# Mutating a minibinder against Bacillus exosporium protein D

The binder covers a patch of Bacillus exosporium protein D where loops bearing phenylalanine, proline and alanine lie beside a pair of strand aspartates.

Target sequence: MADYFLKNEKKYYKKNDRPCNSSNSDSNNCFIQNYTIFGTGDTPQDLDITTGIPRTVFENFTENHNKTLIKFSFSPAFATTIRLTIARLNHRSPLIFTLTPGDIKTFLVEDVLSITFSDTVAPSTLNLFIQQTNCICCSNSNNDESYYYNSCNDAY

Starting binder sequence: SSREEIRRLVAEGEGLFARFLAVLDELGPDTPEAAKKYQEEAEEVLREGKSGKATTPAELAEMMRLLRRMIRLLKAGIVWLRKKLAEARRANQ

Backbone model:
Amino acid sequence: MADYFLKNEKKYYKKNDRPCNSSNSDSNNCFIQNYTIFGTGDTPQDLDITTGIPRTVFENFTENHNKTLIKFSFSPAFATTIRLTIARLNHRSPLIFTLTPGDIKTFLVEDVLSITFSDTVAPSTLNLFIQQTNCICCSNSNNDESYYYNSCNDAY
Amino acid sequence: SSREEIRRLVAEGEGLFARFLAVLDELGPDTPEAAKKYQEEAEEVLREGKSGKATTPAELAEMMRLLRRMIRLLKAGIVWLRKKLAEARRANQ
Repeated sequence: MADYFLKNEKKYYKKNDRPCNSSNSDSNNCFIQNYTIFGTGDTPQDLDITTGIPRTVFENFTENHNKTLIKFSFSPAFATTIRLTIARLNHRSPLIFTLTPGDIKTFLVEDVLSITFSDTVAPSTLNLFIQQTNCICCSNSNNDESYYYNSCNDAY
Repeated sequence: SSREEIRRLVAEGEGLFARFLAVLDELGPDTPEAAKKYQEEAEEVLREGKSGKATTPAELAEMMRLLRRMIRLLKAGIVWLRKKLAEARRANQ
């Protein structure tokens, strides 16, 4: 549940009790950060998927805005399918895709909470690369404001 | 060296492939079509590994990746197919 109010058509959110960077800076700042979630540098890596066991390769426990790039190649092997399930912030329903042998796809998905591969009936291997761009906003408690403006969230 | 590692991976792969084929033979008509298709793919990977065609560092790295992937899939495939074989034998009692 979001706890915010509107002022001049901007959303203002309740300040976090645990400030990012506890650096004593007195400004509200947002910055962009990139992470490789799966892969090495810019290179995809193989993900082995065991029959009957879901593989969750990412979980987000924050409310931070993100853009997540998901690239995969599903080469022929034991001719099975894989279910890809992507949960997103503030969406009740996940995105669900059925991957089939030969699929080569690139997805860009906003506000990802989790990425899970599941529901295979035969051994499978997927060549996978996941990279995430995060917007991280920190507020300084020394500003004496109970609420702050999160510019990253309003960009969407 | 990379060529030495490729030879090692080919040798390991050939051993596993022989075991994989033995399970397919025991399954006979109960062999899943996916396993027959993978037999063809594994044969091609082994053939390319033995060919010596990979020469550049990038080609050698890719060849090693394919061989290691094949080895993992053959191991997992043998386990999976042995479960299928056990199921087939129970159904024939």

Every verdict on binding comes from computation, as does every structure, and neither is measured.

The 93-residue helical binder starts with F20, A34, Y38, L73 and W80 against target F78. Its R65 pairs with target D46, and its R72 with target D46 and D48. Each step mutates the parent sequence, meaning the best design so far, and only predicted improvements are carried forward.

## Step 1: A76M

A76, on helix 3, rests against target P123. As a variant of the parent sequence, A76M is a stronger predicted binder and is kept. Methionine retains that contact and also reaches target D48, so the longer side chain probably helps by covering more surface.

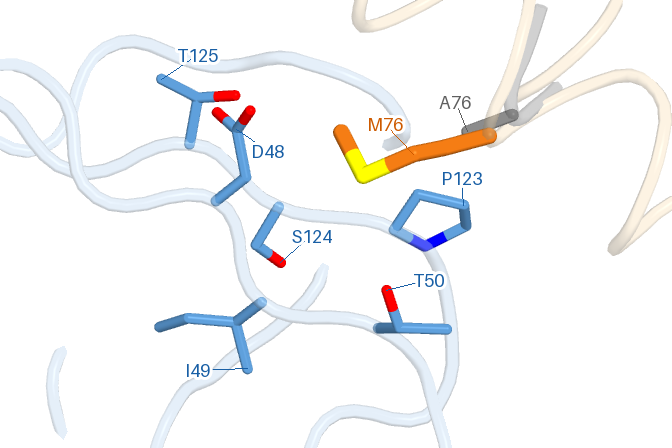
A76M near target D48 and P123, with the old side chain gray, the new one orange and target residues blue. These views use one predicted model apiece and draw its polar contacts as dashes; the text follows the consensus of the predictions, so the two can differ.

## Step 2: E26Q+M64R

Neither E26 nor M64 has a lasting target contact. The variant is predicted to bind about equally, and the parent sequence stays. The replacements also remain off the interface, which may explain the tie.

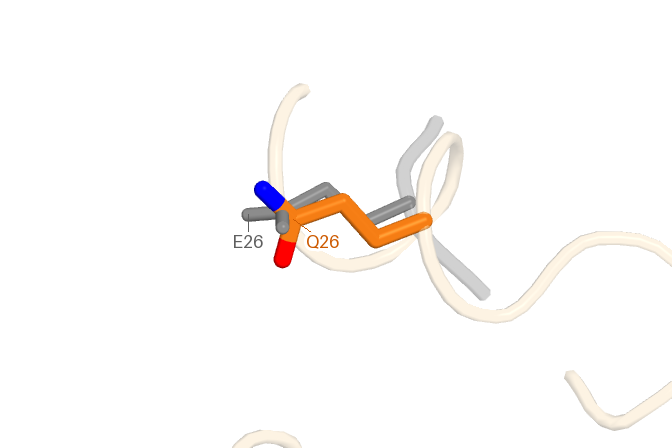
E26Q, with no target residue near enough to draw.

## Step 3: L24M+E40A+M76A+A88V

Of these residues, only M76 meets the target, at D48 and P123. Against the parent sequence, the variant loses on predicted affinity. Alanine gives up target D48, a plausible cost, although the accompanying mutations could also matter.

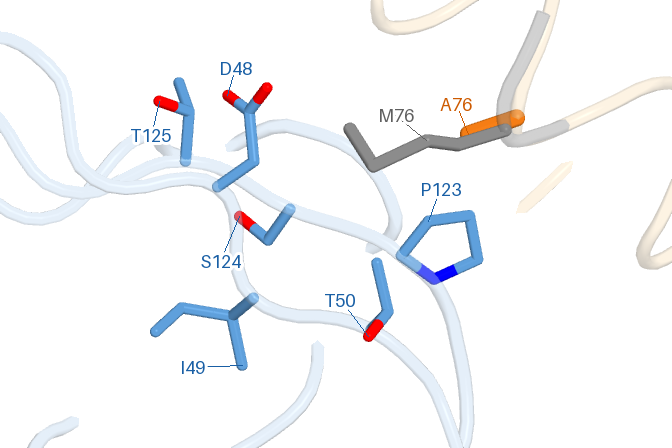
M76A near target D48 and P123.

## Step 4: E4A+Y38M+E44R+M76A

Y38 touches target F78 and M76 touches target D48 and P123, while E4 and E44 lie outside the interface. With these mutations, the target is expected to find the binder a tighter partner, and all are carried forward.

M38 has no stable contact and A76 keeps only target P123, but the binder shifts. K37 meets target A79, E41 meets target A77, and R65 regains its salt bridge to target D46. Meanwhile F20 and A34 leave target F78, and L73 leaves target A77. The new placement may outweigh the local losses, but no single mutation can be credited.

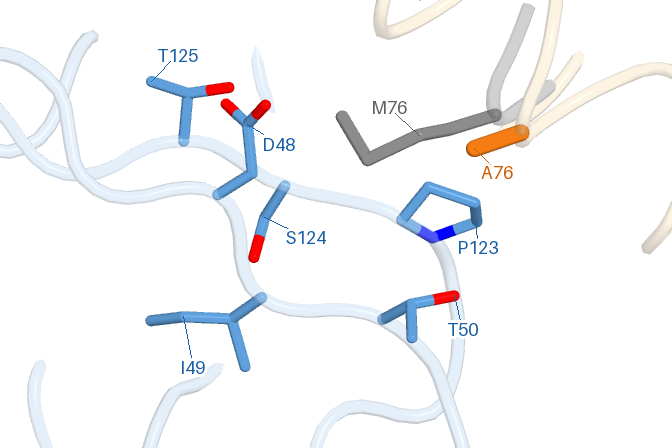
M76A beside target D48, P123 and T125.

## Step 5: A34W+E41I

On helix 2, A34 grazes target A79 and A122, and E41 lies against target A77. This variant is a far weaker predicted binder than the parent sequence. No reliable placement emerges, so crowding of the loops by tryptophan is only a guess.

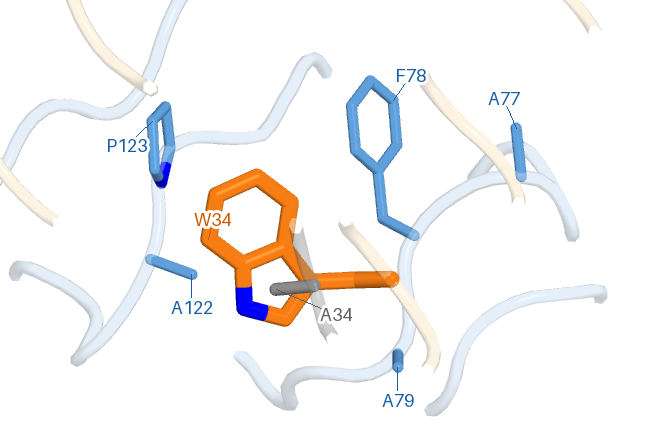
A34W near target F78, A79 and A122.

## Step 6: R72K+G77A

R72 forms salt bridges with target D46 and D48, and G77 brushes target P123. The variant is predicted to bind far worse, and its position on the target is uncertain. Lysine keeps the charge but may span the aspartates less well than arginine's broad guanidinium group. The added methyl at binder position 77 could also contribute.

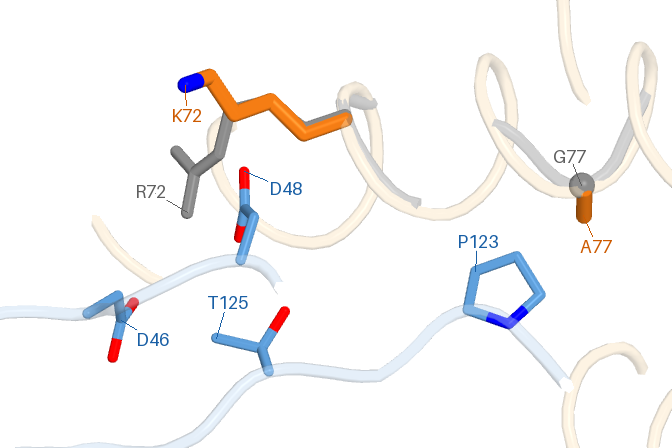
R72K+G77A overlaid on the earlier pose, near target D46, D48 and P123.

## Step 7: K37E+R65H

K37 hydrogen-bonds to the backbone of target P76 and touches target A79, while R65 pairs with target D46. Against the parent sequence, the variant loses heavily on computed affinity. It has no dependable pose, but removing positive charge and adding negative charge plausibly suits this acidic site poorly.

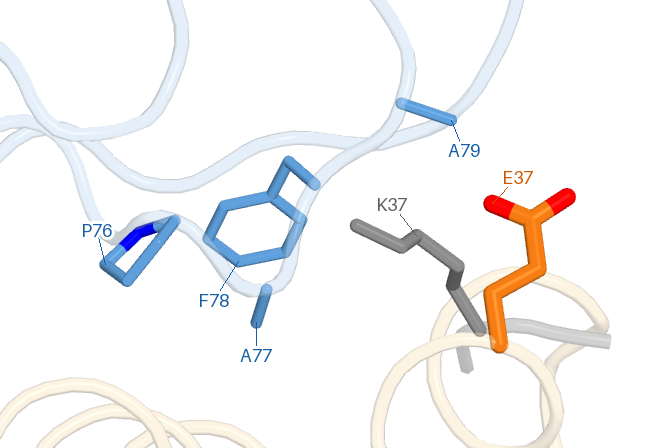
K37E beside target P76 through A79.

## Step 8: M38Y+I71V

Neither M38 nor I71 holds a target contact. With these mutations engineered in, the target is predicted to find the binder a tighter partner, and both are kept.

The restored tyrosine nestles among target F78, A79, A122 and P123, hydrogen-bonding to the backbones of target A79 and P123. K37 gains a hydrogen bond to the backbone of target F78, while L73 leaves target S124. Tyrosine's ring and hydroxyl seem suited to joining these loops. V71 stays off the interface, though an indirect contribution is possible.

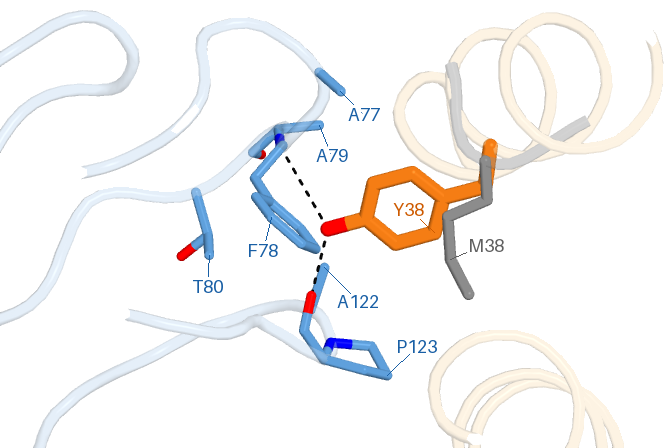
M38Y among target F78, A79, A122 and P123.

## Step 9: F17H+K84E

F17, on helix 1, and K84, on helix 3, do not engage the target. As a variant of the parent sequence, this is a much weaker binder in prediction. The new residues do not engage it either, so contacts leave the loss unexplained.

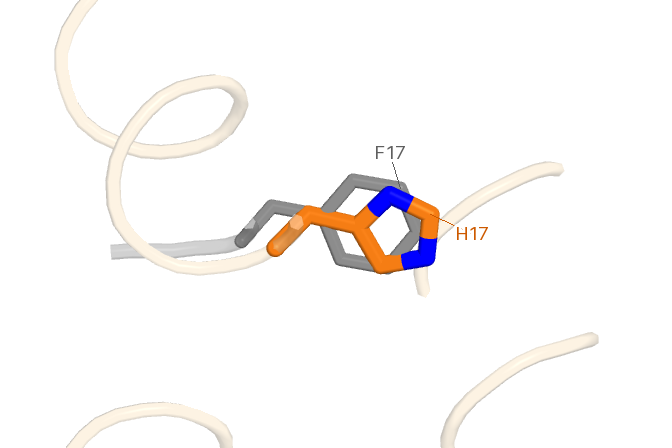
F17H, with no target residue within drawing range.

## Step 10: A34T+Y38L+R69S+L73Q

A34 skims the loops that Y38 joins, R69 touches target F78 and T125, and L73 covers target F78 and P123. The variant is modelled as binding far worse, with no trustworthy placement. L38 lacks tyrosine's hydroxyl, S69 is short and Q73 is polar, so several losses may add up.

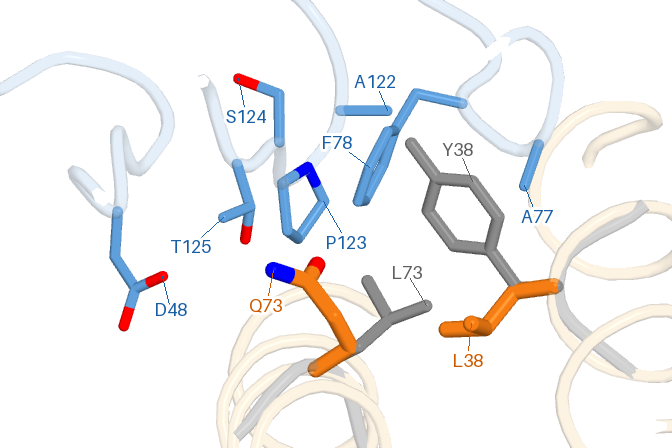
Y38L+L73Q overlaid on the earlier pose, near target F78 and P123.

## Step 11: R7E+Y38Q+G77T+V79P

Y38 bonds to both loops, G77 grazes target P123, and R7 and V79 lack target partners. The variant loses badly to the parent sequence on predicted affinity. Q38 only brushes target A77, T77 still grazes target P123, and K37 loses contacts along target P76 to F78. Losing the ring probably hurts, and proline may distort helix 3.

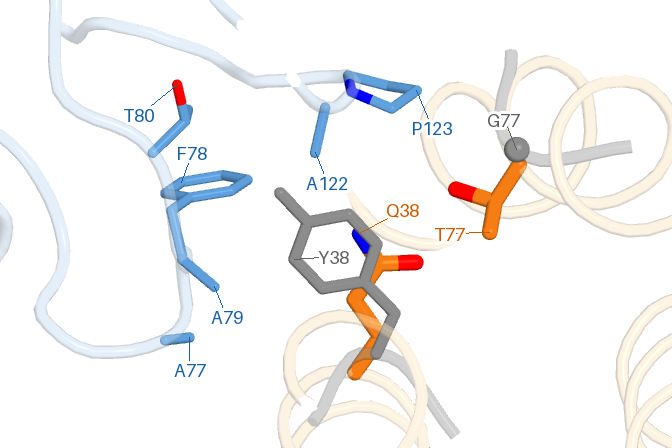
Y38Q+G77T near target A77, F78 and P123.

## Step 12: E41I+R69G+L73I+G77N

E41 touches target A77, R69 and L73 share target F78, and G77 skims target P123. The target is expected to find this variant a far looser partner. Its pose is unresolved, but glycine removes a packing side chain, and both glycine and branched isoleucine may weaken helix 3.

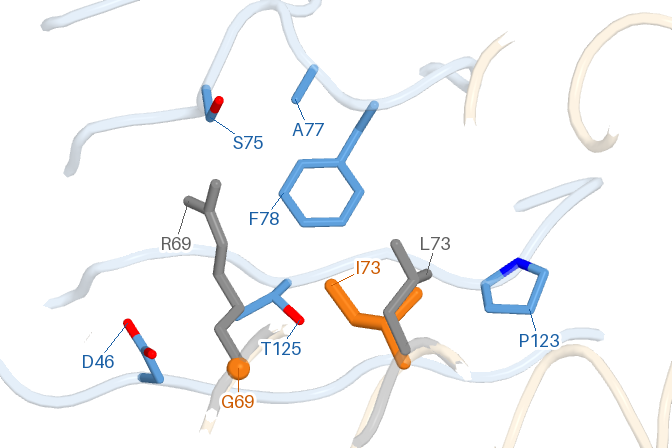
R69G+L73I overlaid on the earlier pose, near target F78, P123 and T125.

## Step 13: A34T+K37R+Y38M+L60M

K37 and Y38 hydrogen-bond to the target's loop backbones, A34 lightly touches those loops, and L60 is off the interface. This variant is a far weaker predicted binder than the parent sequence.

T34 gains packing against target F78 and A122, and W80 against target V121. However, R37 keeps only target A79, M38 keeps only target F78, and R69 leaves that ring. The added packing apparently cannot replace the lost contacts and hydrogen bonds.

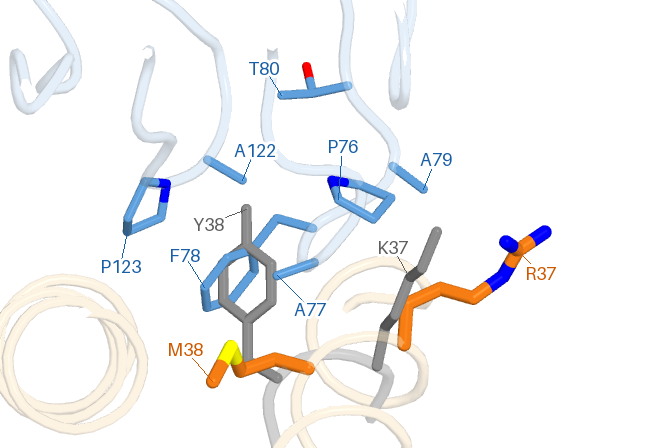
K37R+Y38M near target P76, F78, A79 and P123.

## Step 14: F17H+K37M+G77S+K84E

K37 lies along target A77 to A79 and bonds to the backbones of target P76 and F78. G77 brushes target P123, while F17 and K84 have no target partners. The variant is predicted to bind better and becomes the parent sequence.

M37 touches only target A79, S77 still brushes target P123, and H17 and E84 remain uninvolved. Since F17H+K84E alone fares so poorly in step 9, K37M, G77S or both appear to make the difference. Methionine may be easier to bury than charged lysine, but the contacts do not explain the reversal.

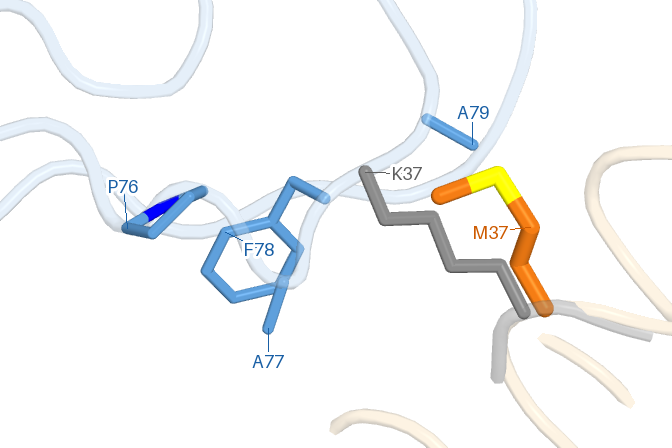
K37M beside target P76 through A79.

## Step 15: Y38R+R65L+R69M+R72N

Y38 links the loops, R69 touches target F78 and T125, and R65 and R72 pair with the target's aspartates. Against the parent sequence, the variant loses greatly on modelled affinity. It finds no convincing pose, probably because the tyrosine and the salt-bridging arginines disappear together.

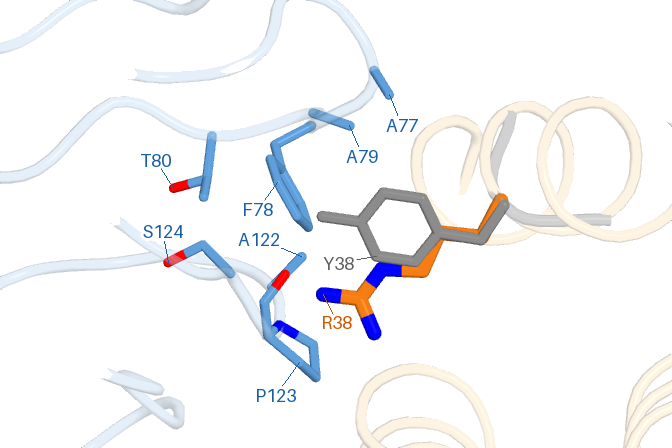
Y38R overlaid on the earlier pose, near target F78, A79 and P123.

## Step 16: Y38M+A76M+S77W+K83Q

Y38 grips both loops, A76 rests on target P123, S77 grazes it, and K83 has no target partner. With these mutations, the target is predicted to find the binder much looser. Placement is uncertain, but tyrosine's hydrogen bonds are unavailable, and tryptophan may be too large for binder position 77.

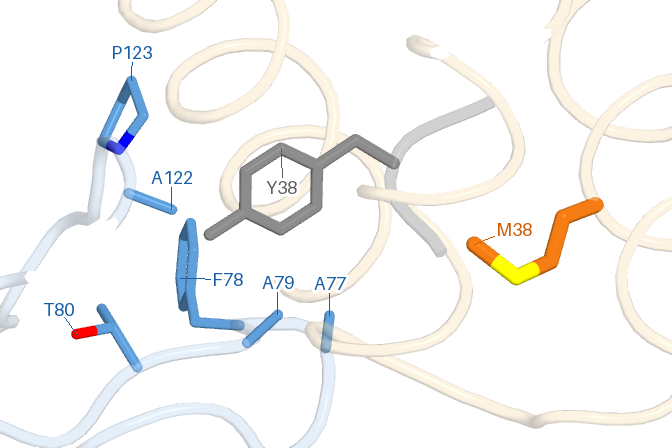
Y38M overlaid on the earlier pose, near target F78, A79 and P123.

## Step 17: A91R

A91 sits near the end of helix 3, off the interface. As a variant of the parent sequence, A91R is predicted to be about equally effective and is not kept. Arginine likewise finds no target partner, consistent with the tie.

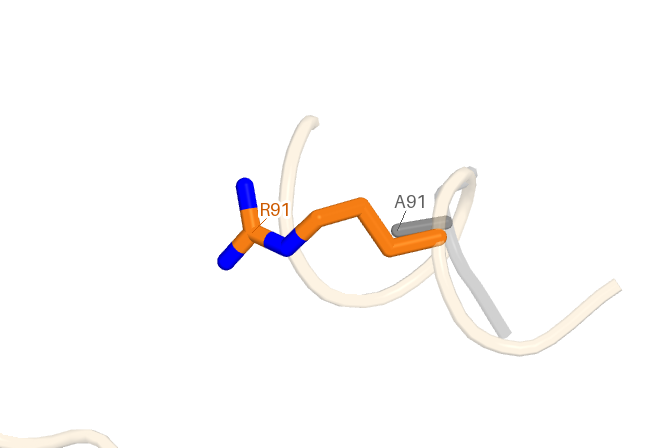
A91R, with no target residue close enough to show.

## Step 18: A34E

A34 lightly touches target A79 and A122. The variant is expected to bind about equally, so the parent sequence stands. Glutamate settles against target A79, V121 and A122, and M37 gains target A77 and F78. The cost of partly burying a charge may cancel this extra packing.

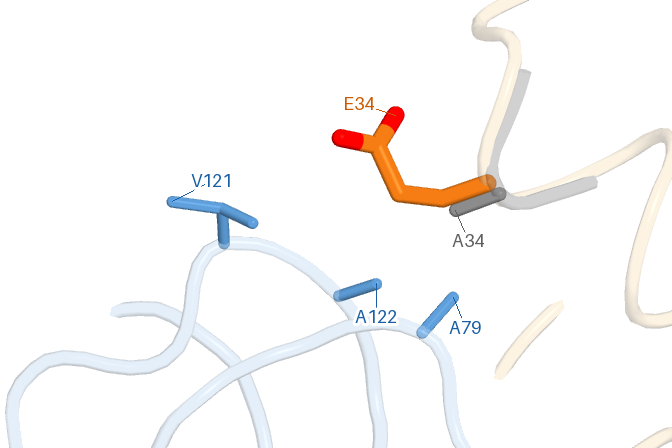
A34E near target A79, V121 and A122.

## What this target wants

The best design comes from step 14 and is predicted to bind far better than the start, with a confidently modelled interface. Its net mutations are E4A+F17H+K37M+E44R+I71V+G77S+K84E.

Final binder sequence: SSRAEIRRLVAEGEGLHARFLAVLDELGPDTPEAAKMYQEEAERVLREGKSGKATTPAELAEMMRLLRRMVRLLKASIVWLRKELAEARRANQ

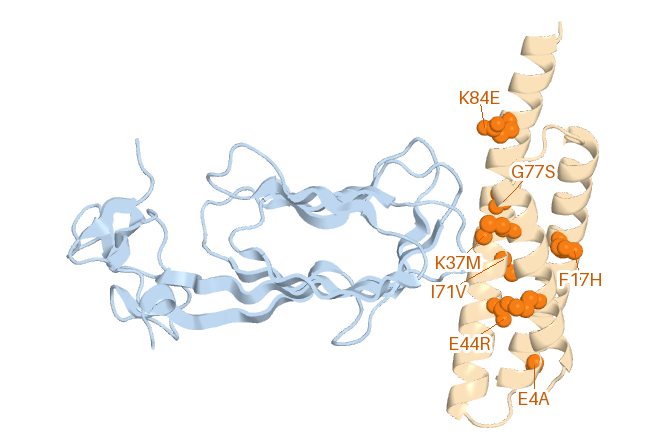
The final complex, with the target pale blue, the binder pale orange and side chains that differ from the start as orange spheres.

On helix 2, the predictions favor tyrosine at position 38, packing between the target's loops and bonding to their backbones. Beside it, M37 covers target A79 and E41 meets target A77. On helix 3, they favor arginines at 65 and 72 for the target's aspartates, and a long side chain, R69, across target F78 and T125. Nonpolar L73, A76 and W80 surround target P123.

In this pose, the predictions disfavor replacing Y38, L73 or the interface arginines, making position 37 acidic, putting tryptophan at 34 or 77, and introducing proline into helix 3. These warnings all come from combined mutations, so each remains an inference.